# Nanobody design against an N-acetyltransferase domain-containing protein

Target, an N-acetyltransferase domain-containing protein: MIRALSLEDRDTVQQIWSLQHMAYPLEAELIGFSEIPPLQDTFDTIRASGETFFGYINEEGDLIGAIAVEPEQEQVTISRMMVHPGHFRKGIAGTLIRHVLECYKEAPMFVVSTGTRNTPAVTLYEKFGFVKNHAFEVAPGVELTEFHLHIH

Starting nanobody (VHH): EVQLVESGGGLVKPGGSLRLSCAASGFTFSTYVTAWFRQAPGKEREFVSAIWWGDITYYADSVKGRFTISRDNAKNSLYLQMNSLRAEDTAVYYCAAFDFKSGSALVLSFDVWGQGTLVTVSS

Here is the predicted structure of the unmutated complex.
């Protein structure tokens, strides 16, 4: 179901890369980024990213969701969140977030950003207790919101 | 330590030109989204221009055709060439870098901002 992904396994990295490329255009549409630049990630840049990946594996053994984190002493940053477009509204993103919060329950804080107009993502993070910290424009008409979740 | 340092601000007459520079230290620009913002007195900080991955550039409507953003990855530096300057371009100009991990949410991992350089366009 959910497991840590080995970036030394080429098939795993290929599935991450493929999932990212399937999800990216739909996210661009949600946030109004009509001329979003093409992804530049390669298998090597994903492998060398220093991120820790967790994957949602379906009954057929396919990677249909992934979350990446960058854990540090003072915070854990959720650095990627991807769900296969054919598997929306199955609670996959929420399950991945819950898994990360449990794995890093000793962390003092979690940080994540998303497009301000990505209402599903914004709603989901707020449901988990994330609070808006600030927002800023990163391209004409495209705004990101950064969220923090503090753990005491 | 991780820093961005802007330079090249100053006083210039309307219709004049200035070139702003931003030097990065403690990290490498090449994989970052790098951008210029500005803040006029009594106004909110506003987007000016950015370079995204693949060297794709964006400009605020108010500066299109007058400003040119560029980046020299070998020098770890970002530039803003400002031509045909107007009084309304008077602001503190900020350099920023954003580390995005591309994915289903365009999640920002890290951001860093410079201290700013003042541009005054006045007779």
């Amino acid at each position: 179901m959910i497991r840590a992904l080995s970036l030394e396994d080429r098939d795993t990295v290929q599935q991450i890369w493929s999932l990212q490329h399937m999800a990216y255009p739909l996210e661009a549409e949600l946030i109004g980024f009509s001329e979003i630049p093409p992804l530049q990630d390669t298998f090597d840049t994903i492998r060398a990213s220093g991120e820790t990946f967790f994957g949602y594996i379906n009954e057929e053994g396919d990677l249909i969701g992934a979350i990446a984190v960058e854990p540090e002493q003072e915070q854990v940053t959720i650095s990627r969140m991807m769900v296969h477009p054919g598997h929306f509204r199955k609670g996959i993103a929420g399950t991945l977030i819950r898994h990360v919060l449990e794995c890093y329950k000793e962390a003092p804080m979690f940080v994540v950003s998303t497009g301000t107009r990505n209402t599903p993502a914004v709603t989901l993070y707020e449901k988990f207790g994330f609070v808006k910290n600030h927002a800023f424009e990163v391209a004409p008409g495209v705004e990101l919101t950064e969220f923090h979740l503090h753990i005491h | 330590e991780v820093q961005l340092v802007e330079s090249g601000g100053g006083l210039v007459k309307p219709g004049g030109s200035l070139r702003l520079s931003c030097a990065a230290s403690g990290f490498t620009f090449s994989t970052y989204v790098t951008a210029w913002f500005r803040q006029a007195p009594g106004k909110e900080r506003e987007f000016v221009s950015a370079i995204w991955w693949g060297d794709i550039t964006y400009y605020a409507d108010s500066v299109k055709g007058r400003f040119t953003i560029s980046r020299d990855n070998a020098k770890n530096s970002l530039y803003l060439q400002m031509n045909s300057l107007r009084a309304e371009d008077t602001a503190v100009y900020y350099c920023a870098a954003f580390d995005f991990k591309s994915g289903s949410a365009l999640v920002l991992s890290f951001d860093v901002w410079g201290q700013g350089t003042l541009v005054t366009v006045s007779s």

Numbering is sequential along each chain, with no antibody scheme. All structures and effects described here come from computational prediction and assessment of the interface, not from measurement.

The target site has a largely hydrophobic part, where Ile31, Phe33, Ile36 and Pro37 lie near the stretch from Phe136 to Pro140. The binder covers it with CDR2, framework aromatics and part of CDR3. CDR3 also reaches a more polar surface around the target's strand residues Glu70, Ser79 and Arg80.

Each candidate is a mutation of the running best, initially the starting design.

## 1. Phe98Tyr

Binder Phe98, in CDR3, rests against target Phe136. Phe98Tyr leaves the nanobody a much weaker predicted binder and is dropped. The complex cannot be modelled reliably. Tyrosine adds only a hydroxyl, which may be hard to accommodate at this nonpolar contact.

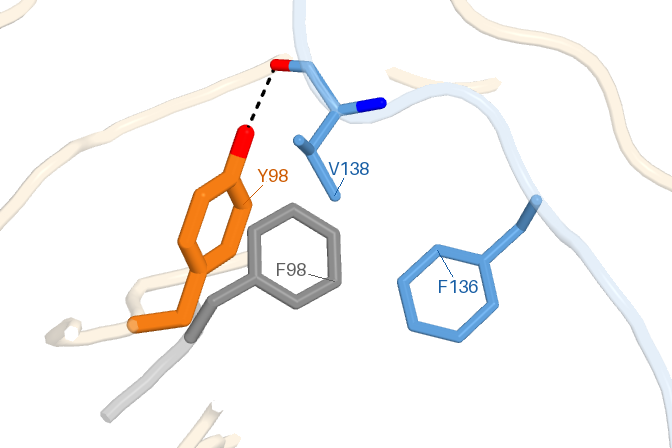
Phe98Tyr beside target Phe136 and Val138, with the old side chain gray, the new one orange and target residues blue. Dashes in these pictures mark polar contacts in a single prediction; some don't hold up in repeat predictions, and the text doesn't count them.

## 2. Ser109Tyr

Binder Ser109, in CDR3, hydrogen-bonds to target Glu70. Carrying Ser109Tyr, the nanobody is predicted to bind far more weakly than the running best, so serine stays. No dependable binding arrangement emerges. Tyrosine also has a hydroxyl, but its ring probably demands too much room and carries that group out of position.

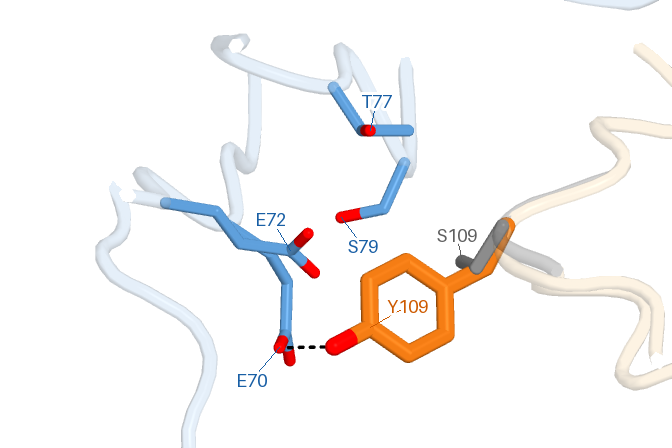
Ser109Tyr with target Glu70, Glu72, Thr77 and Ser79.

## 3. Gly103His

Binder Gly103, in CDR3, only grazes target Gln20, Tyr24 and Glu27. The computed effect of Gly103His on binding is strongly negative, and glycine is retained. The candidate's placement is uncertain. Histidine may crowd the target helix, or the loop may need a backbone shape that glycine adopts more easily.

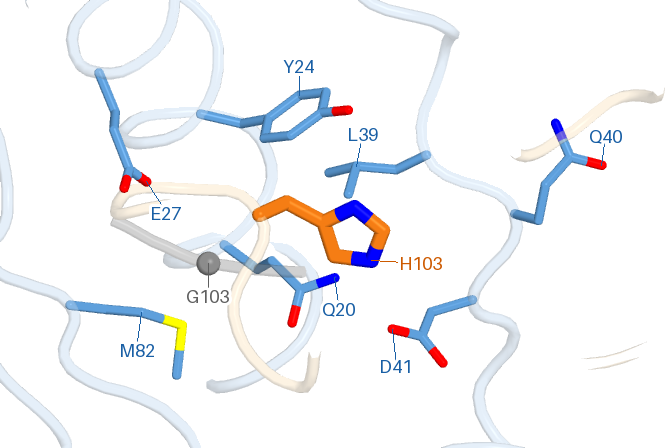
Gly103His, laid onto the earlier design's pose, near target Gln20, Tyr24 and Glu27.

## 4. Ile56Trp

Binder Ile56, in CDR2, touches target Pro37. When introduced here, Ile56Trp severely impairs predicted binding and is discarded. There is no trustworthy pose to inspect, but the large indole plausibly disturbs the fit around that proline, which binder Trp52, Trp53 and Tyr58 also contact.

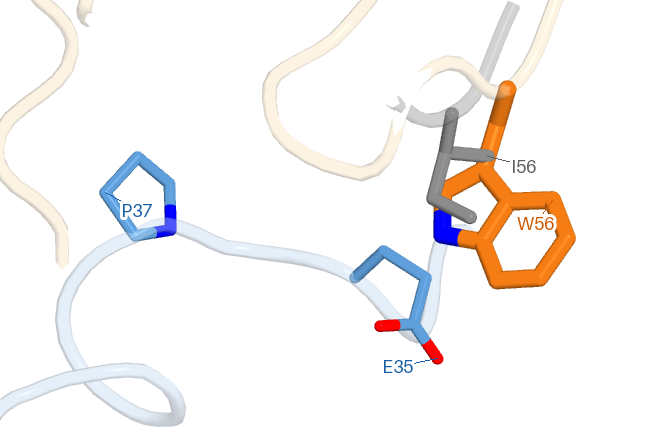
Ile56Trp beside target Glu35 and Pro37.

## 5. Val107Gln

Binder Val107, in CDR3, lies against target Ser79 and Ser113. Val107Gln leaves the nanobody a stronger predicted binder, and this candidate becomes the running best.

Gln107 contacts target Arg80 and Met81 and hydrogen-bonds to the Met81 backbone. Its longer, polar side chain probably helps by reaching a backbone group that valine cannot satisfy. Nearby, binder Leu106 gains contact with target Ala28, while binder Lys101, Ser104 and Ala105 lose interactions with target Ser79, Met82 and Glu27, respectively.

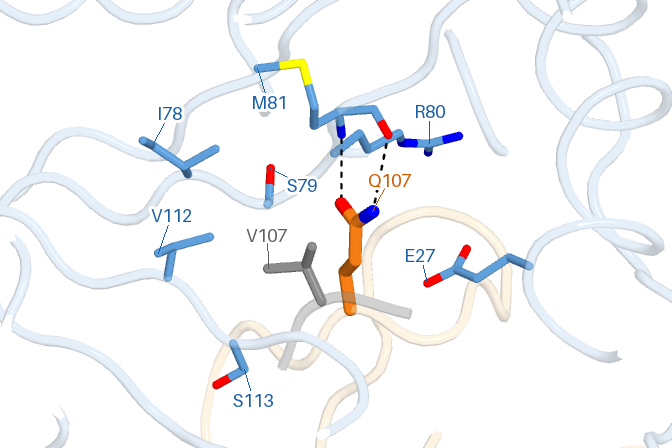
Val107Gln among target Ser79, Arg80, Met81 and Ser113.

## 6. Phe98Leu

This mutation replaces the binder's CDR3 ring that meets target Phe136. Carrying Phe98Leu, the nanobody is expected to bind far more weakly than the running best, which stands. No reliable complex is obtained. Together with the tyrosine result, this suggests a need for a flat, wholly nonpolar ring, beyond hydrophobicity alone.

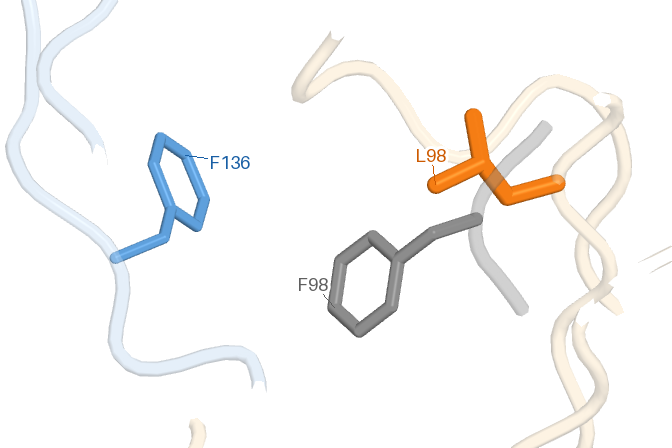
Phe98Leu next to target Phe136.

## 7. Thr57Ile

Binder Thr57, in CDR2, makes no consistent contact with the target. The predicted effect of Thr57Ile on binding is negative, so threonine stays.

Isoleucine makes none either. Binder Tyr58 loses target Pro37, and binder Leu106 loses target Ala28 and Ile36, although the backbone of binder Lys101 gains a hydrogen bond to target Arg80. Threonine may help position its CDR2 neighbors.

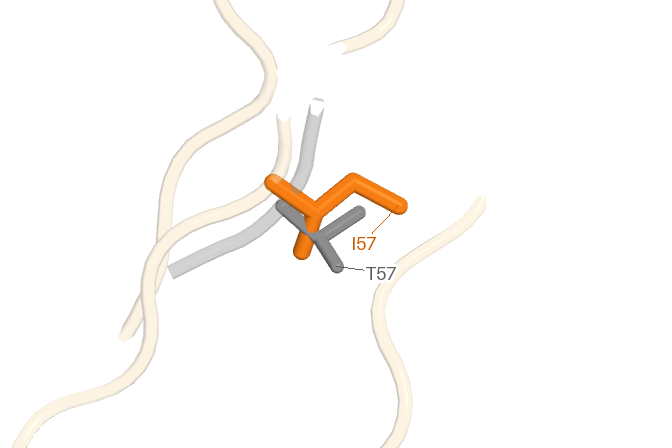
Thr57Ile, with no target residue close enough to draw.

## 8. Phe29Leu

Binder Phe29, in CDR1, has no lasting target contact. When introduced into this binder, Phe29Leu greatly impairs modelled binding and is not kept.

Leucine also stays off the target, yet binder Trp53 and Tyr58 lose their hydrogen bonds to the backbones of target Pro38 and Glu35, respectively. Tyr58 also parts from target Pro37. The phenylalanine probably supports CDR2 through packing within the nanobody.

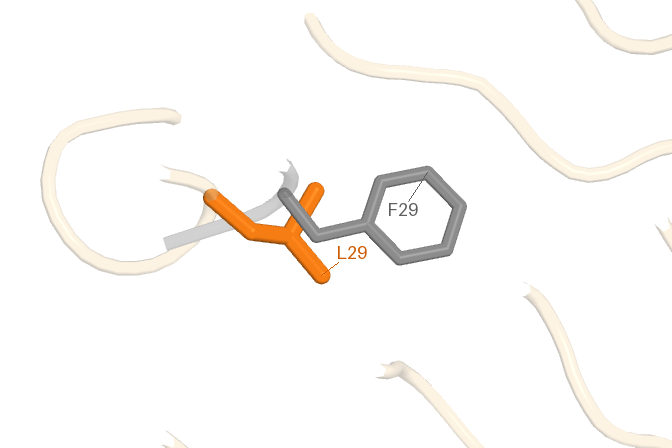
Phe29Leu, with no target residue within drawing range.

## 9. Trp53Ile

Binder Trp53, in CDR2, nestles against target Tyr24, Pro37 and Gln40 and hydrogen-bonds to the Pro38 backbone. Trp53Ile leaves the nanobody a far weaker predicted binder and is set aside. The model cannot place it with confidence. Isoleucine lacks both the broad face and the NH donor of the indole, and either loss could matter.

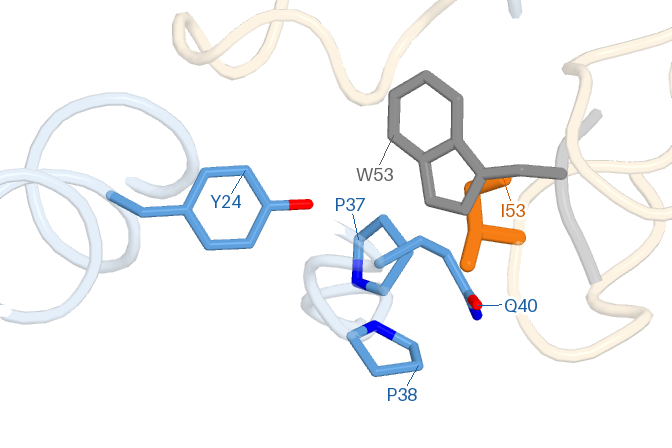
Trp53Ile with target Tyr24, Pro37, Pro38 and Gln40.

## 10. Ser104Tyr

In the running best, CDR3 Ser104 just brushes target Tyr24 and Leu39. Carrying Ser104Tyr, the nanobody is predicted to bind more weakly, so serine remains.

Tyr104 settles against target Met81 and Met82, while binder Leu106 loses target Ala28. Making room for the ring may cost the loop more than the new packing returns.

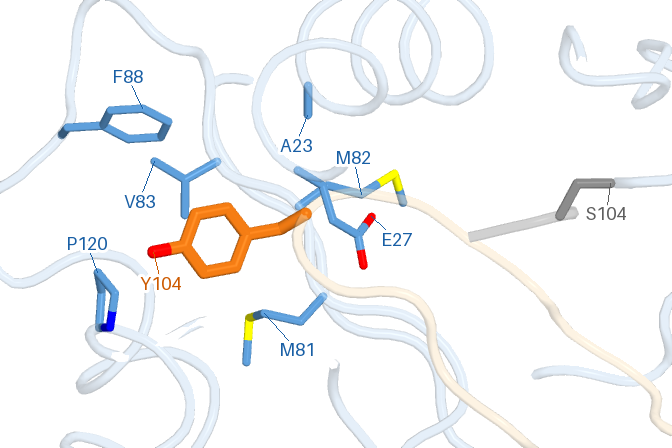
Ser104Tyr, with the old binder laid onto the new pose, near target Glu27, Met81 and Met82.

## 11. Trp53Met

Methionine replaces the CDR2 tryptophan that contacts target Tyr24, Pro37, Gln40 and the Pro38 backbone. The computed effect of Trp53Met on binding is strongly negative, and tryptophan stays. No credible pose results. A flexible hydrophobic chain fails as the branched one does, which points to the indole's shape or hydrogen bonding.

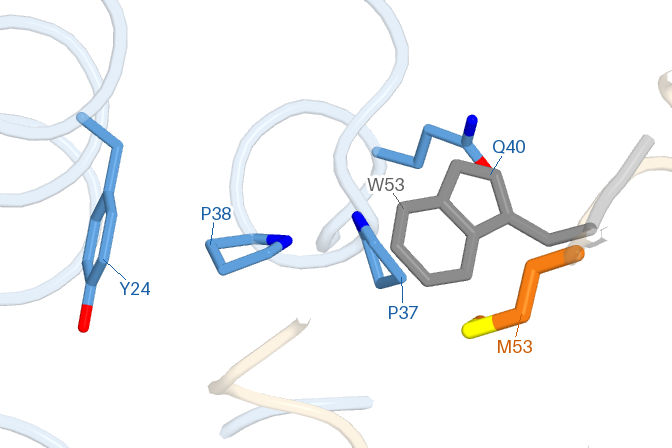
Trp53Met with target Tyr24, Pro37, Pro38 and Gln40.

## 12. Phe110Arg

Binder Phe110, in CDR3, has no regular partner on the target. When introduced here, Phe110Arg improves predicted binding and joins Val107Gln in the running best.

Arg110 has no regular partner either. However, the backbone of binder Leu108 gains a hydrogen bond to target Ser113, and binder Phe98 reaches target Val138, while binder Leu106 loses target Ala28. The benefit may come from a reseated loop or from longer-range attraction to acidic target residues; the contacts do not settle which.

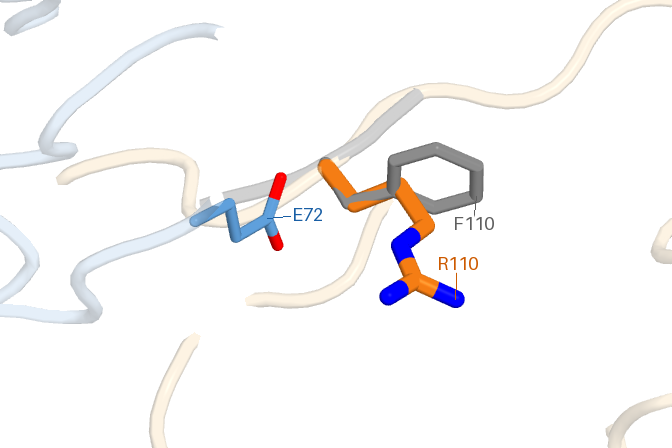
Phe110Arg near target Glu72.

## 13. Thr57Ile

With Arg110 now present, the binder's CDR2 Thr57 still lacks a consistent target contact. Thr57Ile leaves the nanobody a weaker predicted binder and is again dropped.

Isoleucine does not engage the target. Binder Leu106 gains target Phe33, but binder Tyr58 once more loses target Pro37. The same loss in both backgrounds supports a role for threonine in positioning Tyr58.

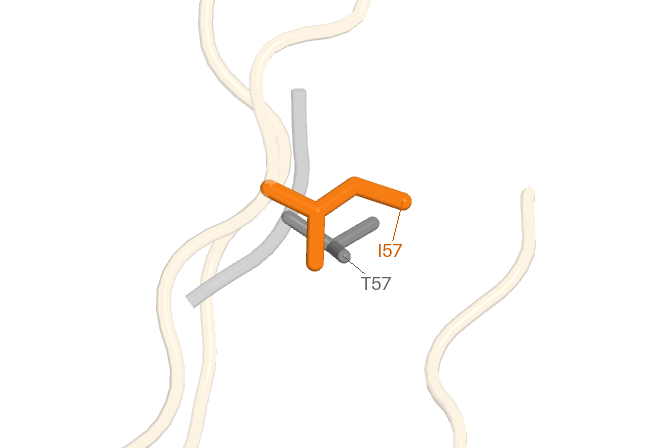
Thr57Ile, with no target residue near enough to show.

## 14. Leu106Thr

Binder Leu106, in CDR3, sits against target Ile31 and Ile36. Carrying Leu106Thr, the nanobody is expected to bind more weakly than the running best, so leucine is kept.

Thr106 hydrogen-bonds to target Glu27 and still touches Ile31, but target Ile36 now meets binder Ala105 instead. The new bond apparently does not repay the loss of leucine's larger hydrophobic surface.

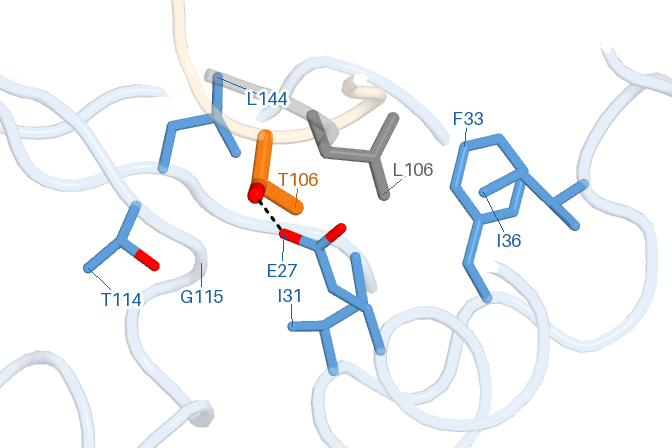
Leu106Thr among target Glu27, Ile31, Phe33 and Ile36.

## 15. Ser109Asp

Aspartate replaces the CDR3 serine that hydrogen-bonds to target Glu70. The predicted effect of Ser109Asp on binding is strongly negative, and the running best is unchanged.

Asp109 puts a negative charge beside that glutamate, probably turning a hydrogen bond into repulsion. Binder Leu108 loses its backbone bond to target Ser113 and binder Tyr58 loses target Pro37, although binder Phe100 gains target Val138.

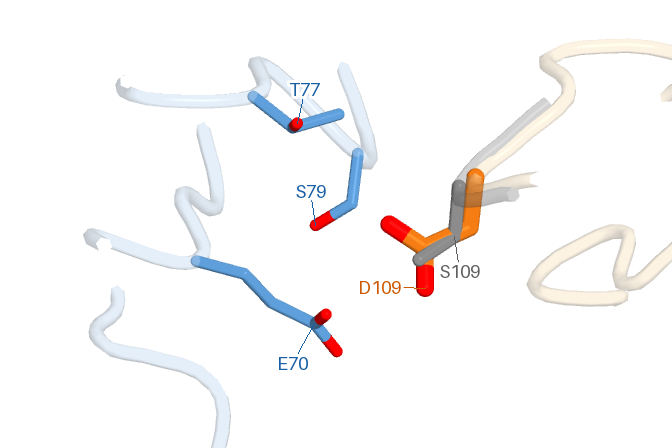
Ser109Asp beside target Glu70, Thr77 and Ser79.

## The final design

The best design overall carries Val107Gln and Phe110Arg. It is predicted to bind much better than the starting nanobody, and its interface is modelled with confidence.

Final sequence: EVQLVESGGGLVKPGGSLRLSCAASGFTFSTYVTAWFRQAPGKEREFVSAIWWGDITYYADSVKGRFTISRDNAKNSLYLQMNSLRAEDTAVYYCAAFDFKSGSALQLSRDVWGQGTLVTVSS

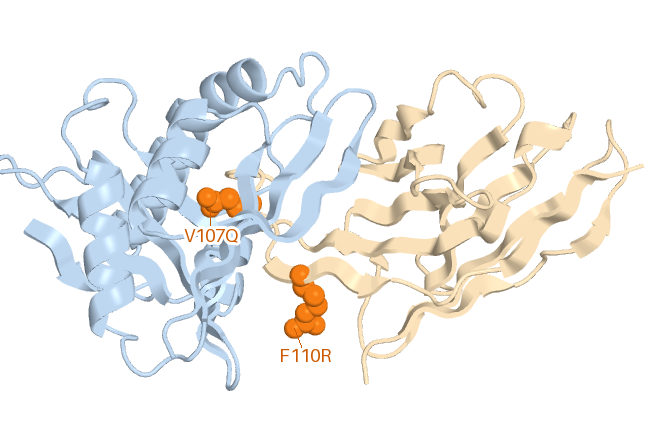
The whole final complex, with the target pale blue, the binder pale orange and the Val107Gln and Phe110Arg side chains as orange spheres.

## What this target wants from a binder

On the hydrophobic part of the site, the predictions favor specific shapes: binder Trp53 and Ile56 at target Pro37, binder Phe98 at target Phe136, and binder Leu106 at target Ile31 and Ile36. Binder Phe37, Phe47, Trp52 and Tyr58 also line the modelled interface, though no mutation tests them.

On the polar strands, they favor well-placed hydrogen-bonding groups: glutamine at binder position 107, reaching the target's Met81 backbone and, in the final model, Tyr125, and a small, neutral serine at 109 facing target Glu70. Among binder positions without consistent target contact, they prefer Arg110, Phe29 and Thr57, possibly for their influence on loop shape.

The predictions argue against bulky rings at binder positions 56, 103, 104 and 109, a negative charge beside target Glu70, added hydroxyls at binder positions 98 and 106, and aliphatic replacements for the binder's aromatics at 29, 53 and 98.